A leucine on a helix of the target, a plasmid stabilization system protein from Cyanophyceae, lay at the centre of the site addressed by this nanobody. All structures and changes in binding were computed, and none was measured.

Target sequence: MPYQVIISPTAADQIRELTARQRSMVLEGISQQLTSQPTVETRNRKLMRPNPLASWELRIGQLRVYYDVEEEPEAIVEILAVGIKDRNQVRFGDRLWEETDEDS

Starting nanobody: QVQLQESGGGLVQPGGSLRLSCAASGDLVDFDLMGWYRQAPGHQRELVAVKLNFGPEIYTESVKGRFTISRDNARKMVYLQMNSLKPEDTAVYYCNAISTDGRPASGDAKEYWGQGTQVTVSS

The predicted pose of the binder on its target:
Amino acid sequence: MPYQVIISPTAADQIRELTARQRSMVLEGISQQLTSQPTVETRNRKLMRPNPLASWELRIGQLRVYYDVEEEPEAIVEILAVGIKDRNQVRFGDRLWEETDEDS
Amino acid sequence: QVQLQESGGGLVQPGGSLRLSCAASGDLVDFDLMGWYRQAPGHQRELVAVKLNFGPEIYTESVKGRFTISRDNARKMVYLQMNSLKPEDTAVYYCNAISTDGRPASGDAKEYWGQGTQVTVSS
């Protein structure tokens, strides 16, 4: 069992605000894509430039999962935020956040 | 129609343990996930733990290492073992289940909730 998944209080609130379908999709995607190789880049898992949200992004359709990975002392994926892609921004509940590729 | 029934709540001292159970009955489908939420007075309902059919359990940070979720798919049960209980764990605990009927792209997801069971950790 390579990685435990822990959901931050902020991400838990954001997940609560999703529809039942979106919540099922995001939790299933986290379980399927983040518990074995969370730091291997794929079409859907990307290392992000430095930013205040997280080091990694997982894409599940229009859903976006922001997470950090700890390898020691335990292998843990911490889910820090969950949002919905809206054009070139990500919406967290009622807040919009613009993802940037620029150095910050 | 599907019904979820919780049991196992009660009053316990800090440091104590409780085991919650949730039984599903009625016109049952396969659930993609089952889990537990809780709601304290004056707060919104928050996620506690989720178990999918396959894969590891998912927990909120505040219960990591203290709570364990498990499922018995043959009996249509989900359980929450709660150890090292703290006053901040005081809440109504709700069983939750979601089914997409195996068709996530075309079907509506159906979500089911129990009526809740009170857990009180006295100081």

Residues are numbered sequentially along each chain, without antibody-specific numbering. Initially, binder residues from CDR1 and CDR2 covered that leucine, Leu27, while CDR3 lay against target Ala20 and Arg21. Binder Tyr59 and Glu61 made backbone hydrogen bonds with target Ile7 on an adjacent strand. Each variant was compared with the best design up to that point, called the parent sequence.

## Variant 1: S106K

Binder Ser106, in CDR3, only grazed target Arg21. With S106K, affinity was predicted to decrease. Lysine was equally peripheral, and contacts elsewhere disappeared, including the hydrogen bond from binder Tyr37 to target Arg23. A positive charge may have been unwelcome near this arginine-rich helix.

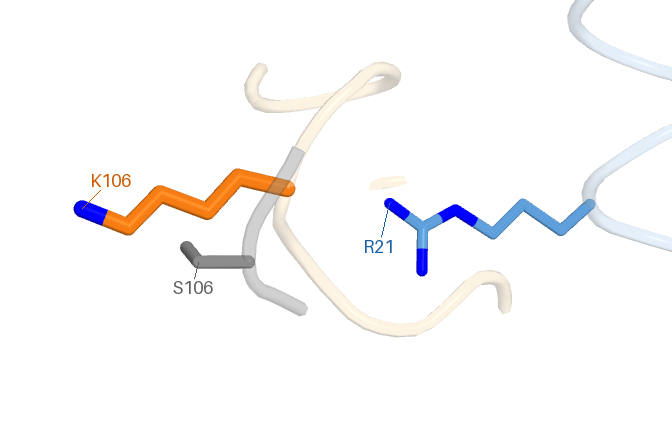
S106K beside target Arg21, with the old side chain in gray, the new one in orange and target residues in blue. Only one of the repeated predictions is pictured each time, with dashes for its possible hydrogen bonds; only those that persist from model to model count as bonds in the text.

## Variant 2: A109Q

Binder Ala109, in CDR3, packed against target Ala20 and Arg21. A109Q hindered binding in the model. Glutamine merely brushed those residues and Ser24, and binder Arg103 lost its backbone hydrogen bond to Arg21. The longer, polar side chain probably fitted this close approach poorly.

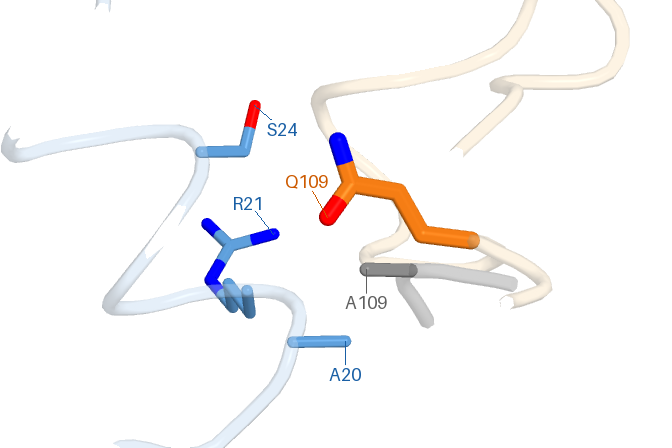
A109Q with target Ala20, Arg21 and Ser24.

## Variant 3: Y59T/I98G/A105Y

Binder Tyr59 paired with the backbone of target Ile7, while in CDR3 Ile98 rested on target Ala20 and Ala105 skimmed Arg21. Y59T/I98G/A105Y made the predicted interaction weaker. Thr59 extended the pairing to target Val5, and Tyr105 reached target Met25, Ile60 and Gly61. However, Gly98 made no lasting contact, and the salt bridge from binder Lys64 to target Glu74 vanished. The losses may have outweighed the gains, but no mutation could be singled out.

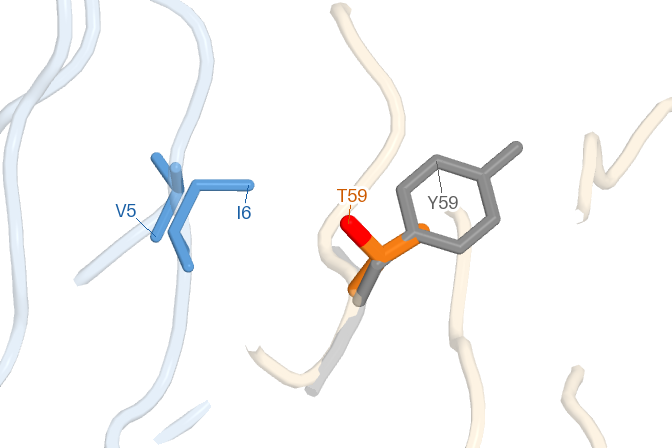
Y59T with target Val5 and Ile6.

## Variant 4: L33T/V50R/D108Q

Binder Leu33 (CDR1) and Val50 (CDR2) both packed against target Leu27, with Leu33 also meeting Ser24. Binder Asp108 (CDR3) lay at the fringe of target Arg21. The L33T/V50R/D108Q variant was predicted to bind far less tightly than the parent sequence. No reliable pose emerged. Replacing two nonpolar partners of Leu27 with polar or charged residues was a plausible cause.

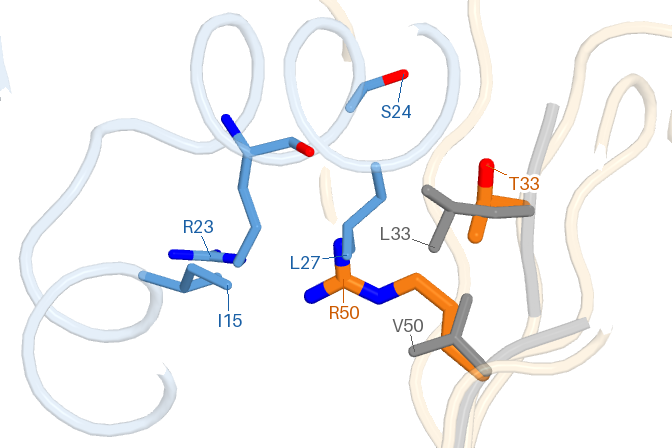
L33T/V50R laid onto the earlier design's pose, with target Ile15, Arg23, Ser24 and Leu27.

## Variant 5: P56V

Binder Pro56, in CDR2, rested on target Thr35. P56V raised the computed affinity and was carried forward. Valine touched the same residue, so the contacts did not explain the gain. Removing the proline ring may have let the loop settle more comfortably while keeping a compact nonpolar side chain.

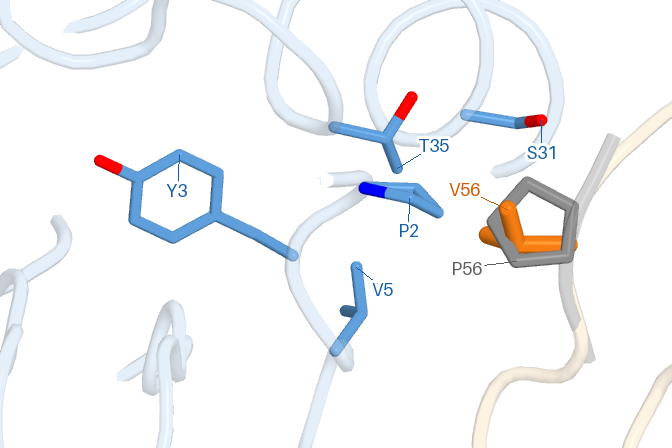
P56V with target Pro2, Tyr3, Val5, Ser31 and Thr35.

## Variant 6: D30E

Binder Asp30, in CDR1, had no persistent contact with the target. With D30E, affinity was expected to stay about the same, and the parent sequence was kept. Binder Ile58 gained a contact with target Leu27, but Glu30 itself remained out of reach, as might be expected of a conservative change outside the interface.

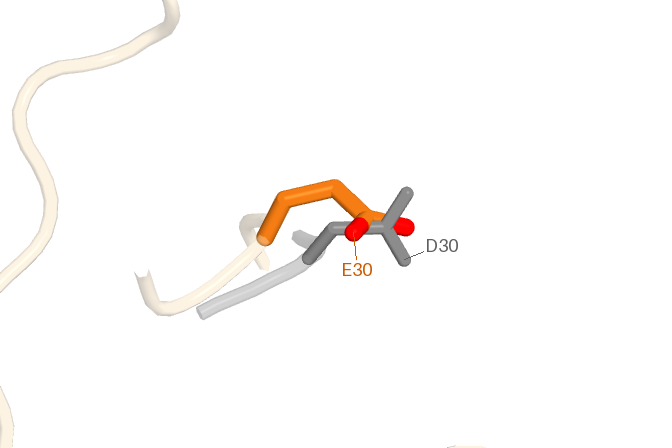
D30E, with no target residue close enough to be drawn.

## Variant 7: L52I

Binder Leu52, in CDR2, packed against target Glu28 and Ser31. L52I helped predicted binding and joined P56V in the parent sequence. Isoleucine also reached Leu27, and binder Val56 gained a backbone hydrogen bond to Ser31. The shifted branch point apparently improved the fit against the helix.

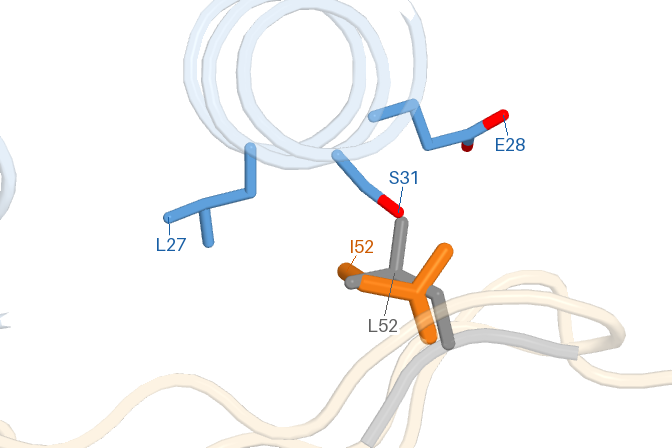
L52I with target Leu27, Glu28 and Ser31.

## Variant 8: S106T

In the current parent sequence, binder Ser106 made a backbone hydrogen bond with target Arg21. S106T left the modelled interaction about as strong and was not retained. Threonine had no steady target contact, suggesting that the bond had contributed little.

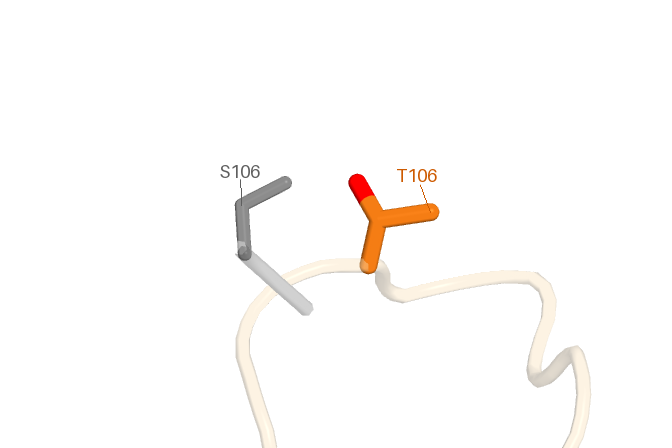
S106T with the old binder laid onto the new pose and no target residue close enough to be drawn.

## Variant 9: A109D

Binder Ala109 still lay against target Ala20 and Arg21. The A109D variant bound less tightly than the parent sequence in the prediction. Aspartate formed a salt bridge with Arg21, but both it and binder Ile98 lost their packing on Ala20. As with glutamine, a polar group seemed a poor exchange for close nonpolar contact.

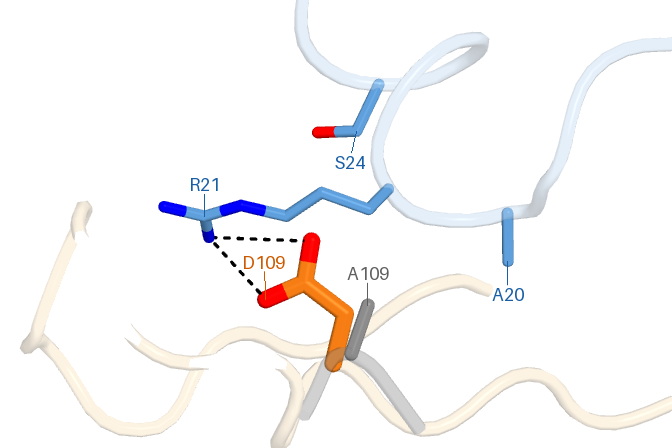
A109D with target Ala20, Arg21 and Ser24.

## Variant 10: D32Y

Binder Asp32, in CDR1, sat near the like charge of target Glu28. D32Y lowered the predicted affinity sharply. Tyrosine packed against Glu28 and hydrogen-bonded to it, and binder Pro104 gained contacts along the helix. However, binder Ile52 lost target Glu28 and Ser31, and binder Leu33 lost Ser24. The ring probably displaced packing that mattered more than relief of the repulsion.

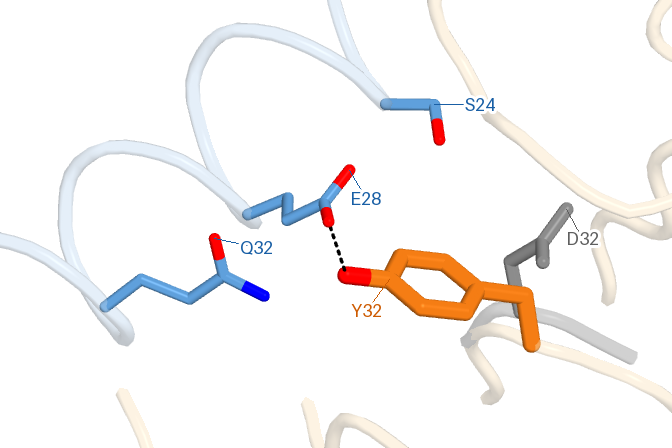
D32Y with target Ser24, Glu28 and Gln32.

## Variant 11: L33Y

Binder Leu33 packed against target Ser24 and Leu27. With L33Y, affinity was predicted to fall steeply. Tyrosine kept only the Leu27 contact. That loss alone seemed small for such an effect, and the rigid, hydroxyl-bearing ring may have been hard to accommodate against the helix.

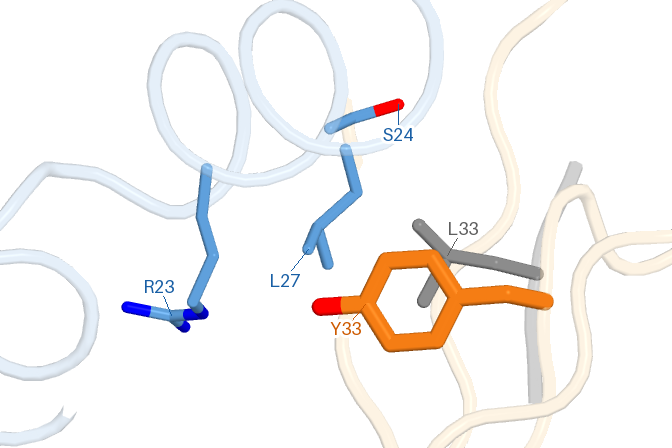
L33Y with target Arg23, Ser24 and Leu27.

## Variant 12: V50K

Binder Val50 lay against target Leu27. V50K severely hindered modelled binding, and the complex could not be placed with confidence. This echoed the variant containing V50R, but here the mutation acted alone. A long, charged side chain was probably incompatible with this hydrophobic contact, which also lay near target Arg23.

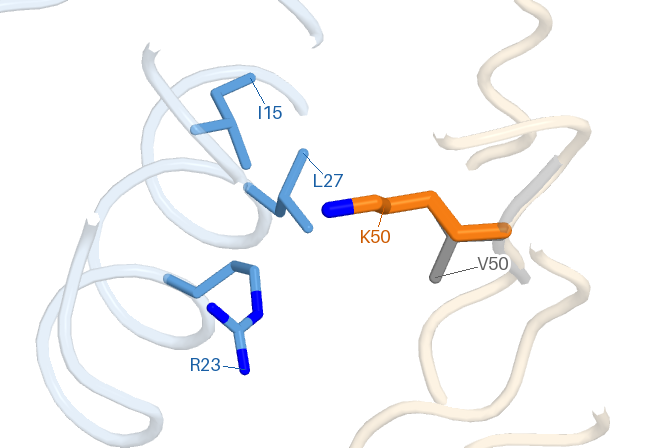
V50K laid onto the earlier design's pose, with target Ile15, Arg23 and Leu27.

## Variant 13: I52L/F54N/K110Y

Binder Ile52 contacted target Leu27, Glu28 and Ser31, whereas binder Phe54 (CDR2) and Lys110 (CDR3) had no consistent partners. I52L/F54N/K110Y made the predicted interaction stronger and became the parent sequence. The restored leucine kept isoleucine's contacts, Tyr110 stayed clear of the target, and Asn54 hydrogen-bonded to Ser31 while binder Val56 lost its own bond there. An amide would suit that serine hydroxyl, but the gain could not be assigned to one mutation.

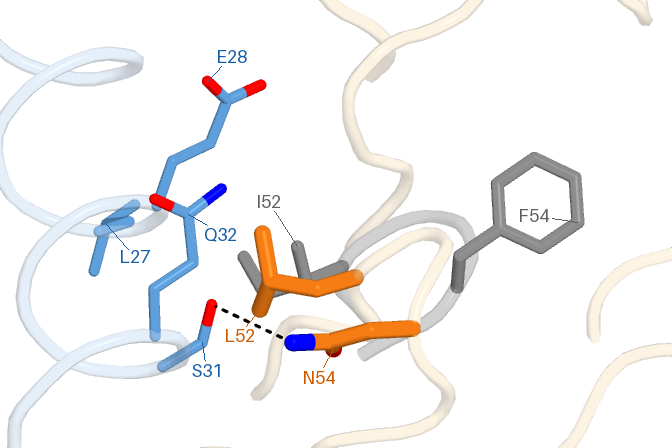
I52L/F54N with target Leu27, Glu28, Ser31 and Gln32.

## Variant 14: S106H/G107F/A109V

In CDR3, Ser106 now lacked a regular contact, Gly107 grazed target Arg21, and Ala109 packed against target Ala20 and Arg21. The S106H/G107F/A109V variant was predicted to bind about as tightly as the parent sequence and was not adopted. His106 reached target Met25 and Glu28, both it and Phe107 made backbone hydrogen bonds with Arg21, and Val109 preserved alanine's packing. The added contacts brought no clear net benefit, perhaps because ordering the loop carried a cost.

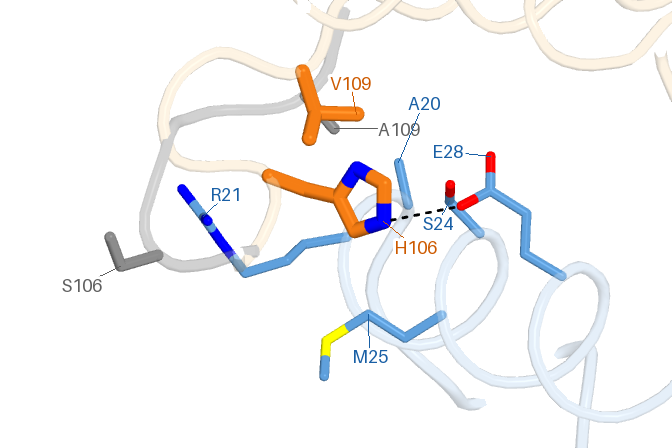
S106H/A109V with target Ala20, Arg21, Ser24, Met25 and Glu28.

## Variant 15: L52Y

Binder Leu52 spanned target Leu27, Glu28 and Ser31. L52Y greatly lowered the computed affinity. Tyrosine retained only Glu28, and binder Ala109 lost its packing on target Arg21. The ring was probably too large for a space that had accepted both leucine and isoleucine.

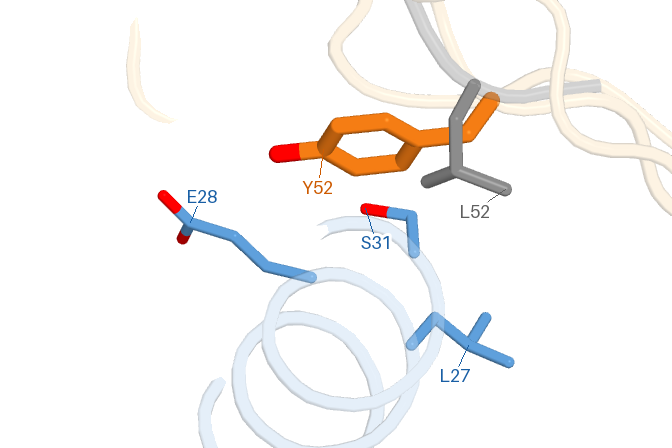
L52Y with target Leu27, Glu28 and Ser31.

## Variant 16: V50P/L52M/S106H

Binder Val50 and Leu52 shared target Leu27, Leu52 also met Glu28 and Ser31, and binder Ser106 had no stable contact. With V50P/L52M/S106H, affinity was expected to decrease. Pro50 still touched Leu27, but Met52 lost Ser31 and His106 found no partner. Backbone strain from proline or looser packing by methionine could have contributed, though their effects were not separated.

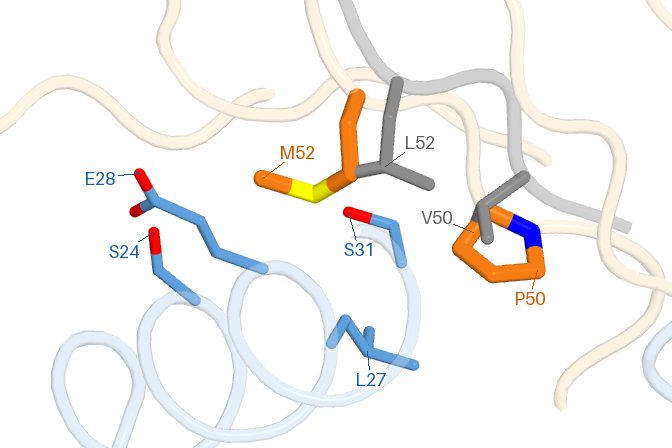
V50P/L52M with target Ser24, Leu27, Glu28 and Ser31.

## Final design and preferences of the target

The best design was variant 13, which differed from the start by F54N/P56V/K110Y. It was predicted to bind far better than the starting nanobody, with a confidently modelled interface.

Final sequence: QVQLQESGGGLVQPGGSLRLSCAASGDLVDFDLMGWYRQAPGHQRELVAVKLNNGVEIYTESVKGRFTISRDNARKMVYLQMNSLKPEDTAVYYCNAISTDGRPASGDAYEYWGQGTQVTVSS

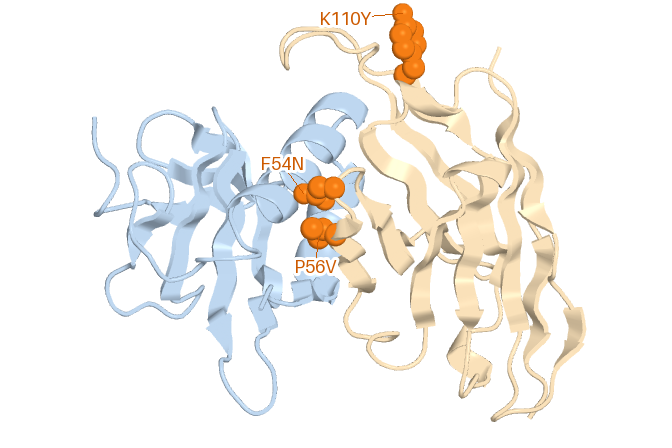
The final complex, with the target in pale blue, the binder in pale orange and side chains that differ from the start as orange spheres.

The predictions favored an aliphatic cluster around target Leu27, formed by binder Leu33, Val50 and leucine or isoleucine at position 52. They preferred valine to proline at binder position 56, beside target Thr35, and a small nonpolar residue at 109, against target Ala20 and Arg21. Asn54 offered a hydrogen bond to target Ser31, although it was never tested alone.

The final model also kept backbone pairing from binder Tyr59 and Glu61 to the target strand bearing Val5 and Ile7. Salt bridges joined binder Lys64 to target Glu74 and binder Glu111 to target Arg23. The importance of these contacts was not isolated.

The predictions argued against positive charge at binder positions 50 and 106, tyrosine at 32, 33 or 52, and glutamine or aspartate at 109. Overall, they favored preserving close packing along the helix over adding a hydrogen bond or salt bridge at its expense.